A minibinder against a RelE/ParE family toxin

The target is a RelE/ParE family toxin from a type II toxin-antitoxin system of Brevundimonas. Its binding site combines an exposed edge of the N-terminal β-strand with a largely nonpolar surface that extends to the C-terminal helix.

Target sequence: MAVLIVVAQTAAFTAQARAEGMTEAEITTAINIIAANPTGGVSLGGGLYKVRVPREGSGKSGGYRVVTLYVSDNAPVVLLAVLSKSNAANFTPRALAAMKDVAKTLKSGMRP

Starting minibinder, 65 residues: MPRFKKSAILHAFDKRTPGRRVEAAHRIEVEADDPEDLIRRLGRAMMRQWRALRREAEREERRRR

Predicted complex (target, then binder):
């Protein structure tokens, strides 16, 4: 019986993380947090979760917000995006719907 | 005509010891002419690699017993 958790770090996530100033150490921290608890964030629906990742030198409220896709324990947990602190538009109904559309398409390819 | 590309790095961890990586990161890359098809192909590639990693982990588990 497999005992793995797999985290898929997309290039889009990495680009967004770097644009938000996440260091490589902070990206590694995000991966470890998500691997330890794939459903531990705030559910956004459709398997999407918003996960807070600590930012060095900031309190909890000042951390990064990472969006993940969780389907099941029999699939990778996907790091989809890093939400901009300076752009509240990332949480608009329109932006969320767009992320859900991407998630739906990704899940369709992940079917056996 | 130019094709679109997407990639991902897969990190595998042992559920019993969270935070401990079991295997080196694996990079996958996909191409397609259509952005929506590209995303679908990425999902398929992720699952293909996930299944390979699971089979290897199961093989290692049997050897340790």

The binder's first strand pairs with that edge, with backbone hydrogen bonds running from binder S7 to K15. Its helix lies across target V6, P76, L106 and M110. All structures here are computer models of the complex, and the outcomes are predictions drawn from them, not measurements. Each candidate is made from the running best, and its edits carry forward only if it ranks higher.

The first candidate, H11P, ranks far lower than the starting design. In the binder's pairing strand, histidine hydrogen-bonds to target Q9 and rests against I31. Proline keeps a backbone bond to target V7 but loses these other contacts. It also lacks an amide hydrogen and restricts the backbone, which probably strains the pairing.

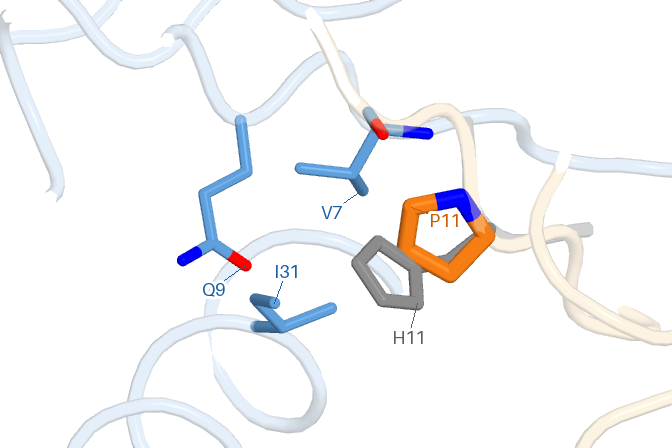
H11P beside target V7, Q9 and I31, with the old side chain gray, the new one orange and target residues blue. In every panel, a dashed line is a polar contact in that particular model; the text goes by what most predictions agree on, which may be fewer bonds.

E36V, in the binder helix, is predicted to be neutral. Glutamate and valine alike only graze target T105, so removing the charge apparently changes little at this margin of the site.

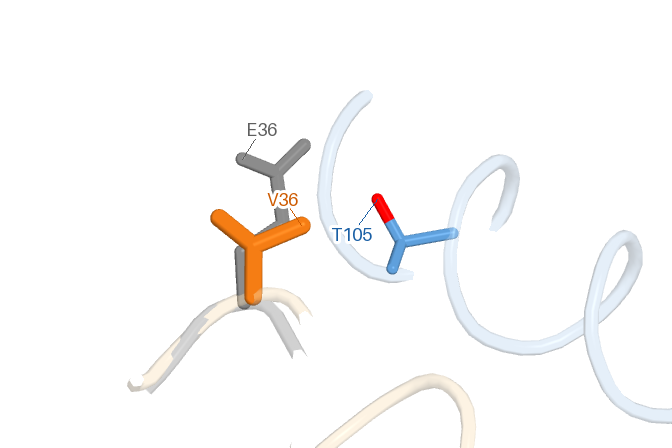
E36V beside target T105.

M47K leaves predicted affinity about the same. On the binder helix, methionine lies against target A75 and M110. Lysine keeps the M110 contact and trades A75 for a hydrogen bond to the target backbone at N74. Its long aliphatic stem may stand in for methionine while its tip finds a polar partner.

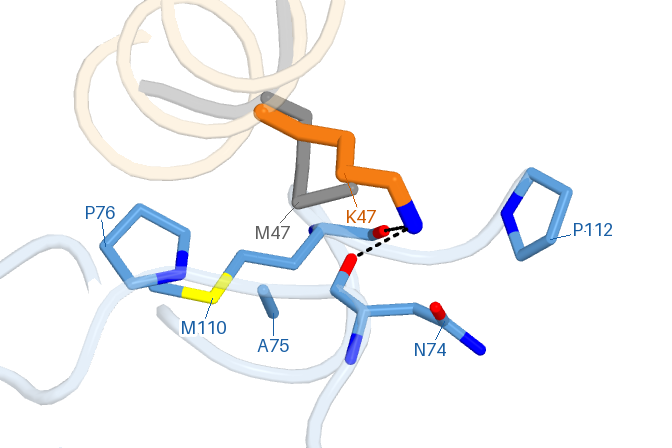
M47K with target N74, A75 and M110.

L53F is predicted to improve binding and becomes the running best. Both side chains reach from the helix to target V6, and the broader ring may cover that nonpolar surface more fully. Binder E61 also gains contacts with target M1 and A2, though contacts at a flexible chain end are uncertain evidence.

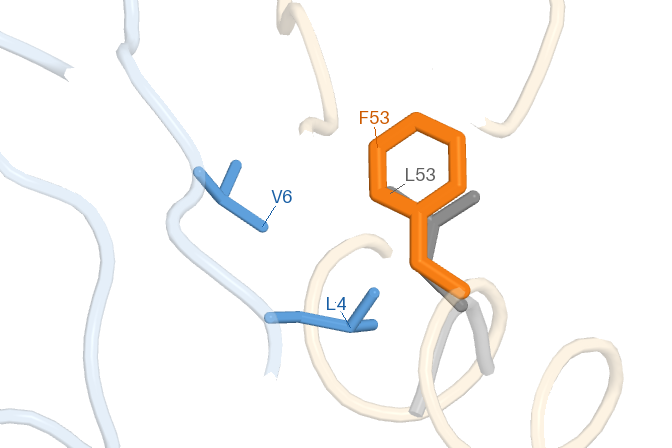
L53F with target L4 and V6.

K15R ranks level with the running best. In the loop after the binder strand, arginine preserves the backbone bond to target V3 and the salt bridge to D73, and adds contact with L4. Binder E61 loses its new contacts at no evident cost, suggesting that they were not the main benefit of L53F.

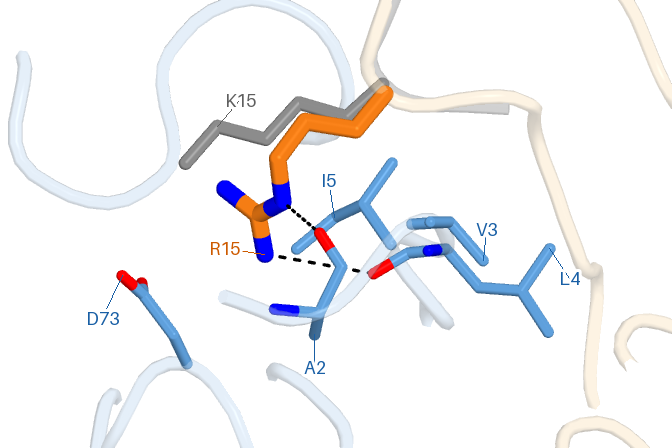
K15R among target V3, L4, I5 and D73.

With L10F, predicted affinity is far lower. This strand position touches target V6 and A8 before and after, while binder A8 loses target T10 and binder E61 loses target M1. Such small changes hardly explain so large a drop. The ring may be too bulky for a space that leucine fits closely.

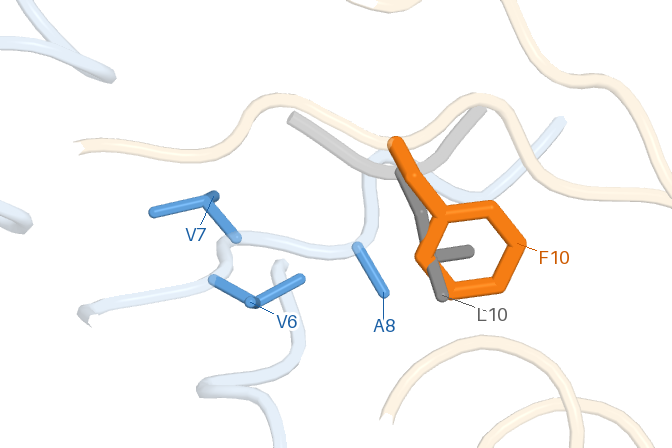
L10F against target V6, V7 and A8.

M47Y is expected neither to help nor to hurt. Tyrosine gives up target A75, retains M110 and extends to R111 and P112. Methionine, lysine and tyrosine all reach target M110, so length may matter more than chemical class at this helix position.

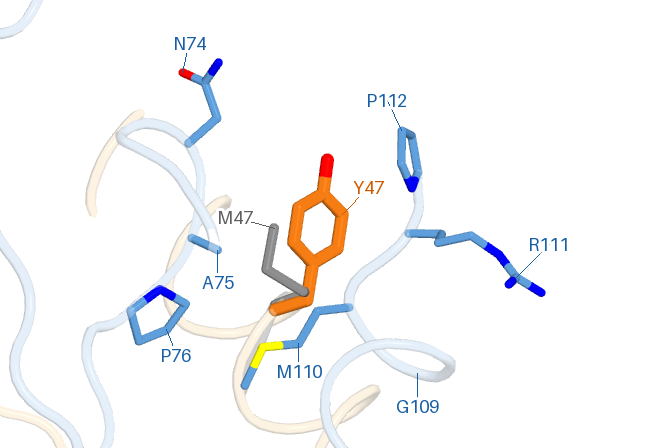
M47Y with target A75, M110, R111 and P112.

The candidate combining R20L and A57V ranks higher, and both edits join L53F in the running best. Binder loop position 20 makes no lasting target contact as either residue. In the helix, valine engages target L4 less than alanine did, but binder F53 now reaches L4 and binder R16 meets target V3. Packing around the target's N-terminus may have improved, although the gain cannot be assigned to either edit.

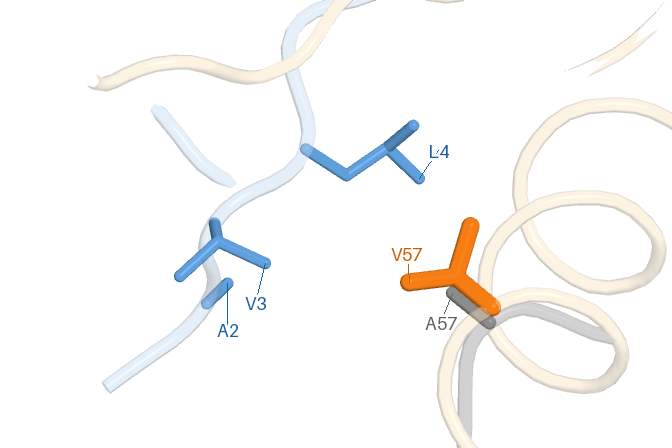
A57V near target A2, V3 and L4.

R44H is predicted to be neutral. Histidine loses arginine's packing against target G109 but keeps the backbone hydrogen bond to it. The side chain at this helix position therefore seems to contribute little.

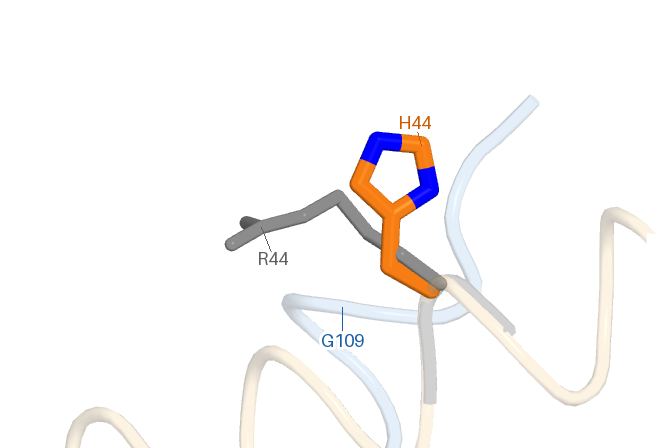
R44H beside target G109.

W50R also makes little difference to predicted affinity. Tryptophan projects from the helix onto target V6, N74, A75 and P76. Arginine covers the same residues, adds target L4 and hydrogen-bonds to the N74 backbone. Its long chain and flat polar head plausibly compensate for the lost ring.

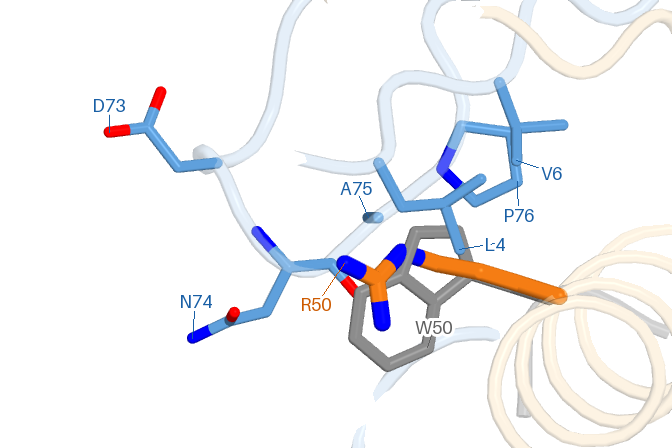
W50R with target L4, V6, N74, A75 and P76.

G43A ranks about the same as the running best. Glycine in the binder helix only brushes the target, whereas the added methyl group settles against target L106 and G109. Meanwhile binder L42 loses target L106, and binder R44 loses its backbone bond to target G109. The gains and losses appear to cancel.

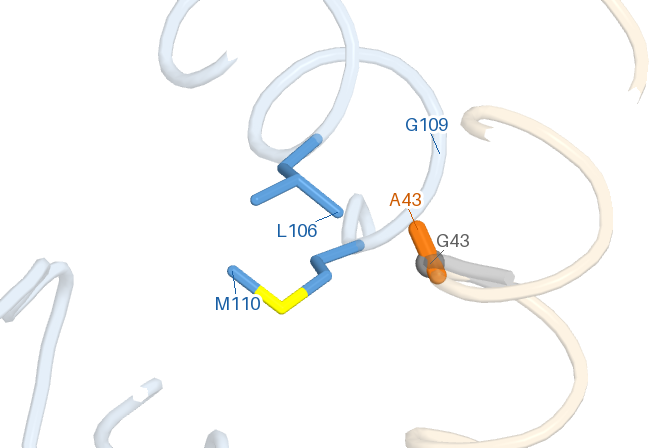
G43A facing target L106, G109 and M110.

K15R, tried again now that R20L and A57V are present, is still predicted to be neutral. Arginine keeps the backbone bond to target V3 and adds packing with L4, but this time lacks the salt bridge to D73. That charge pair may be dispensable when the surrounding contacts hold.

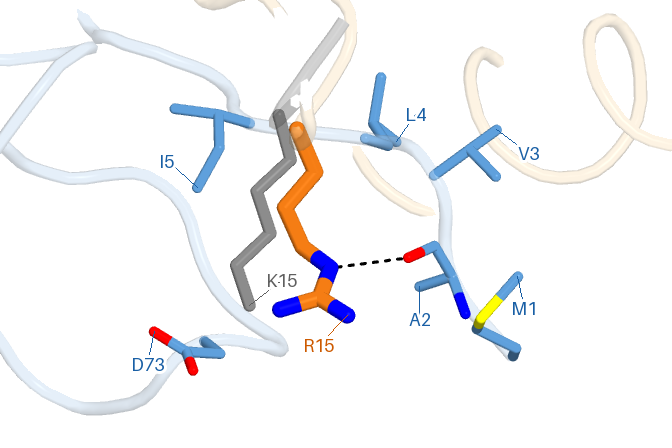
K15R with target V3, L4, I5 and D73.

Together, D14V and G43A are predicted to impair binding. At the end of the binder strand, aspartate scarcely meets the target, while valine contacts target A2. Neighboring binder K15 loses its packing with target V3 and its salt bridge to D73. Binder A43 again meets target L106 and G109. Since G43A alone is neutral, the cost probably comes from D14V or from the combination.

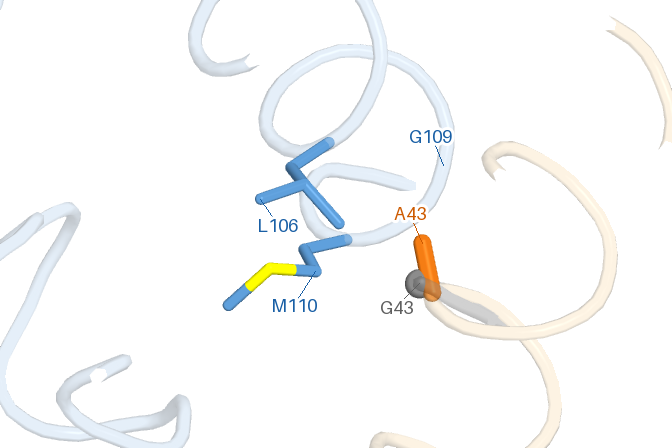
G43A, from the candidate with D14V, beside target L106, G109 and M110.

G19V paired with G43A ranks lower. The binder loop loses a faint contact with target N32, and the alanine makes its earlier trade, with binder R44 also losing its packing against target G109. The loop may need a conformation that glycine adopts more easily than valine, but G19V is not tested alone.

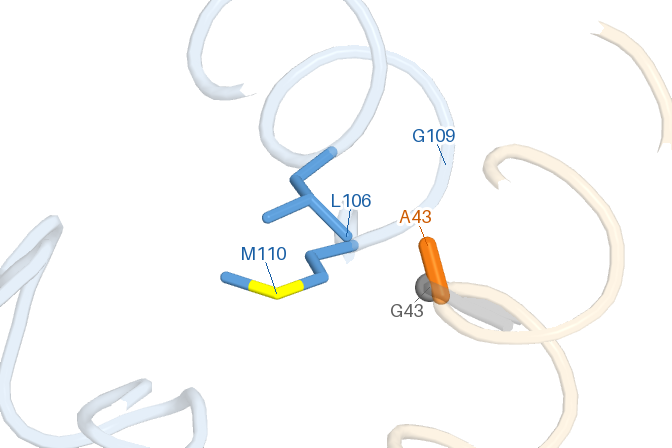
G43A, from the candidate with G19V, beside target L106, G109 and M110.

A8G with I9T is expected to hurt. Both edits lie in the pairing strand. Glycine loses alanine's packing against target T10, while threonine keeps isoleucine's backbone bond to target Q9. A more flexible, less hydrophobic strand could account for the result, though the edits cannot be separated.

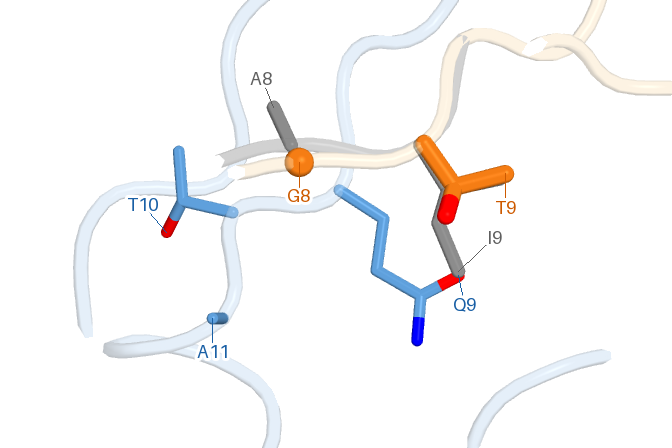
A8G and I9T opposite target Q9, T10 and A11.

The charge swap of E36R and R40E leaves predicted affinity essentially unchanged. Binder position 40 gives up a hydrogen bond to target S108 and contact with G109, and binder I39 loses target V102. One helical turn away, the new R36 hydrogen-bonds to target T105, perhaps offsetting those losses.

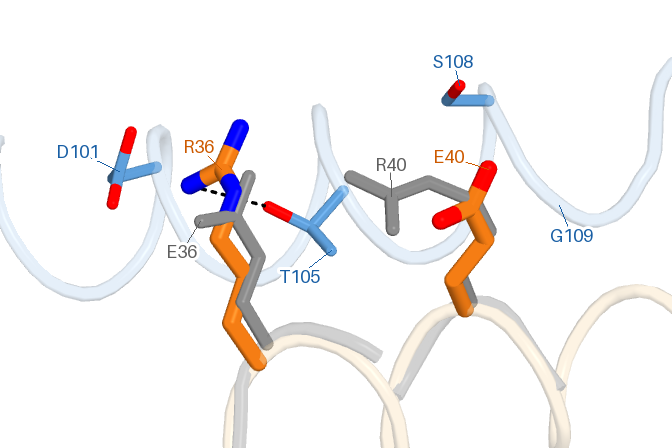
E36R and R40E along target T105, S108 and G109.

R16L with R40Q is predicted to be strongly deleterious. In the running best, loop residue R16 touches target V3, and helix residue R40 engages target S108 and G109. The variant cannot be placed reliably on the target, so its contacts offer no explanation. The previous candidate tolerates losing R40, which casts suspicion on R16L, but it also supplies a replacement arginine nearby.

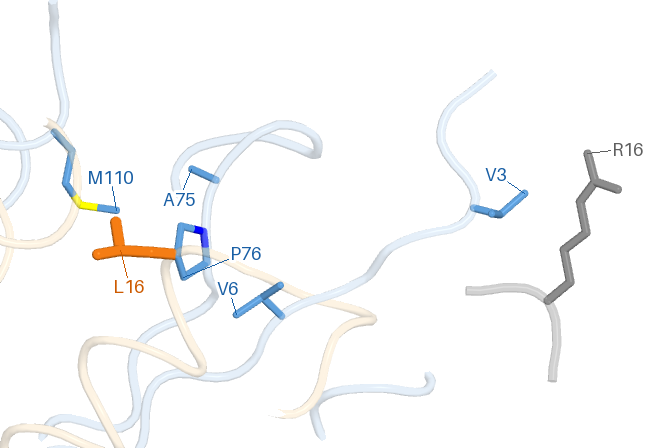
R16L laid onto the earlier design's pose, with target V3, V6, A75, P76 and M110.

S7T is predicted to be neutral. At the start of the binder strand, either residue makes the backbone bond to target A11. Binder A8 loses target T10 without penalty, so that loss alone is unlikely to explain the results for L10F or for A8G with I9T.

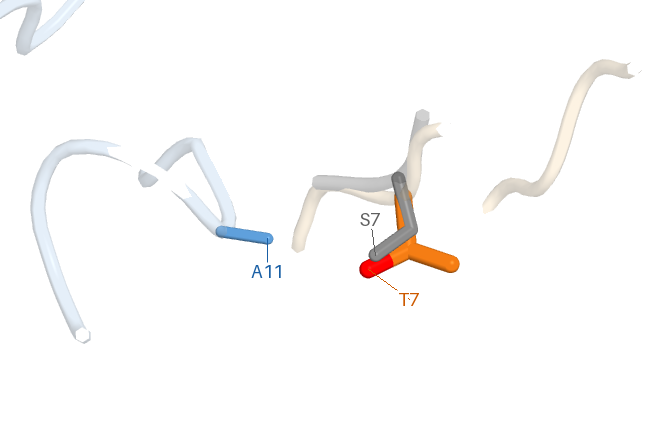
S7T beside target A11.

The overall best design carries R20L, L53F and A57V. It ranks higher than the start, and its interface is modeled with confidence.

Final sequence: MPRFKKSAILHAFDKRTPGLRVEAAHRIEVEADDPEDLIRRLGRAMMRQWRAFRREVEREERRRR

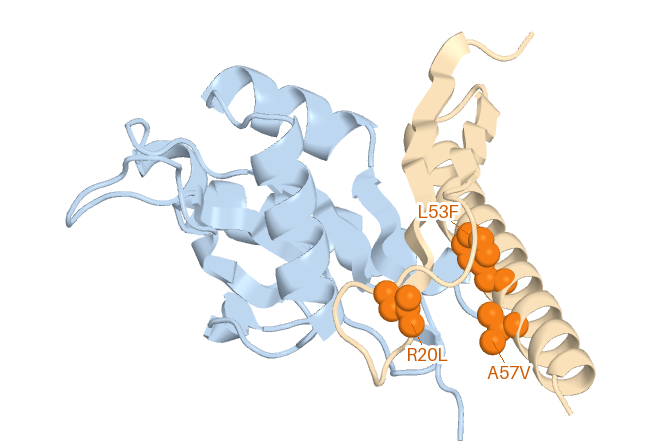
The final complex, with the target pale blue, the binder pale orange and the side chains of R20L, L53F and A57V as orange spheres.

Against this target, the predictions favor a binder strand that pairs along target V3 to A11, with leucine at binder position 10, histidine at 11 and F13 lying against target I31 and A35. Lysine or arginine serves at binder position 15. On the binder helix, nonpolar I39, L42 and M46 cover the surface around target L106 and V78, though none is varied here. Phenylalanine is preferred to leucine at 53, over target V6, and binder L20 and V57 are favored as a pair. Binder positions 47 and 50 accept long side chains, even charged ones, that maintain their packing, while 7, 36 and 44 tolerate the changes tried.

The predictions argue most strongly against proline at binder position 11, phenylalanine at 10, and R16L combined with R40Q. They also disfavor A8G with I9T, and valine at 14 or 19 alongside G43A. On the whole, they favor preserving the paired strand and the turn that follows it, and seeking gains where the helix meets the target's N-terminal strand.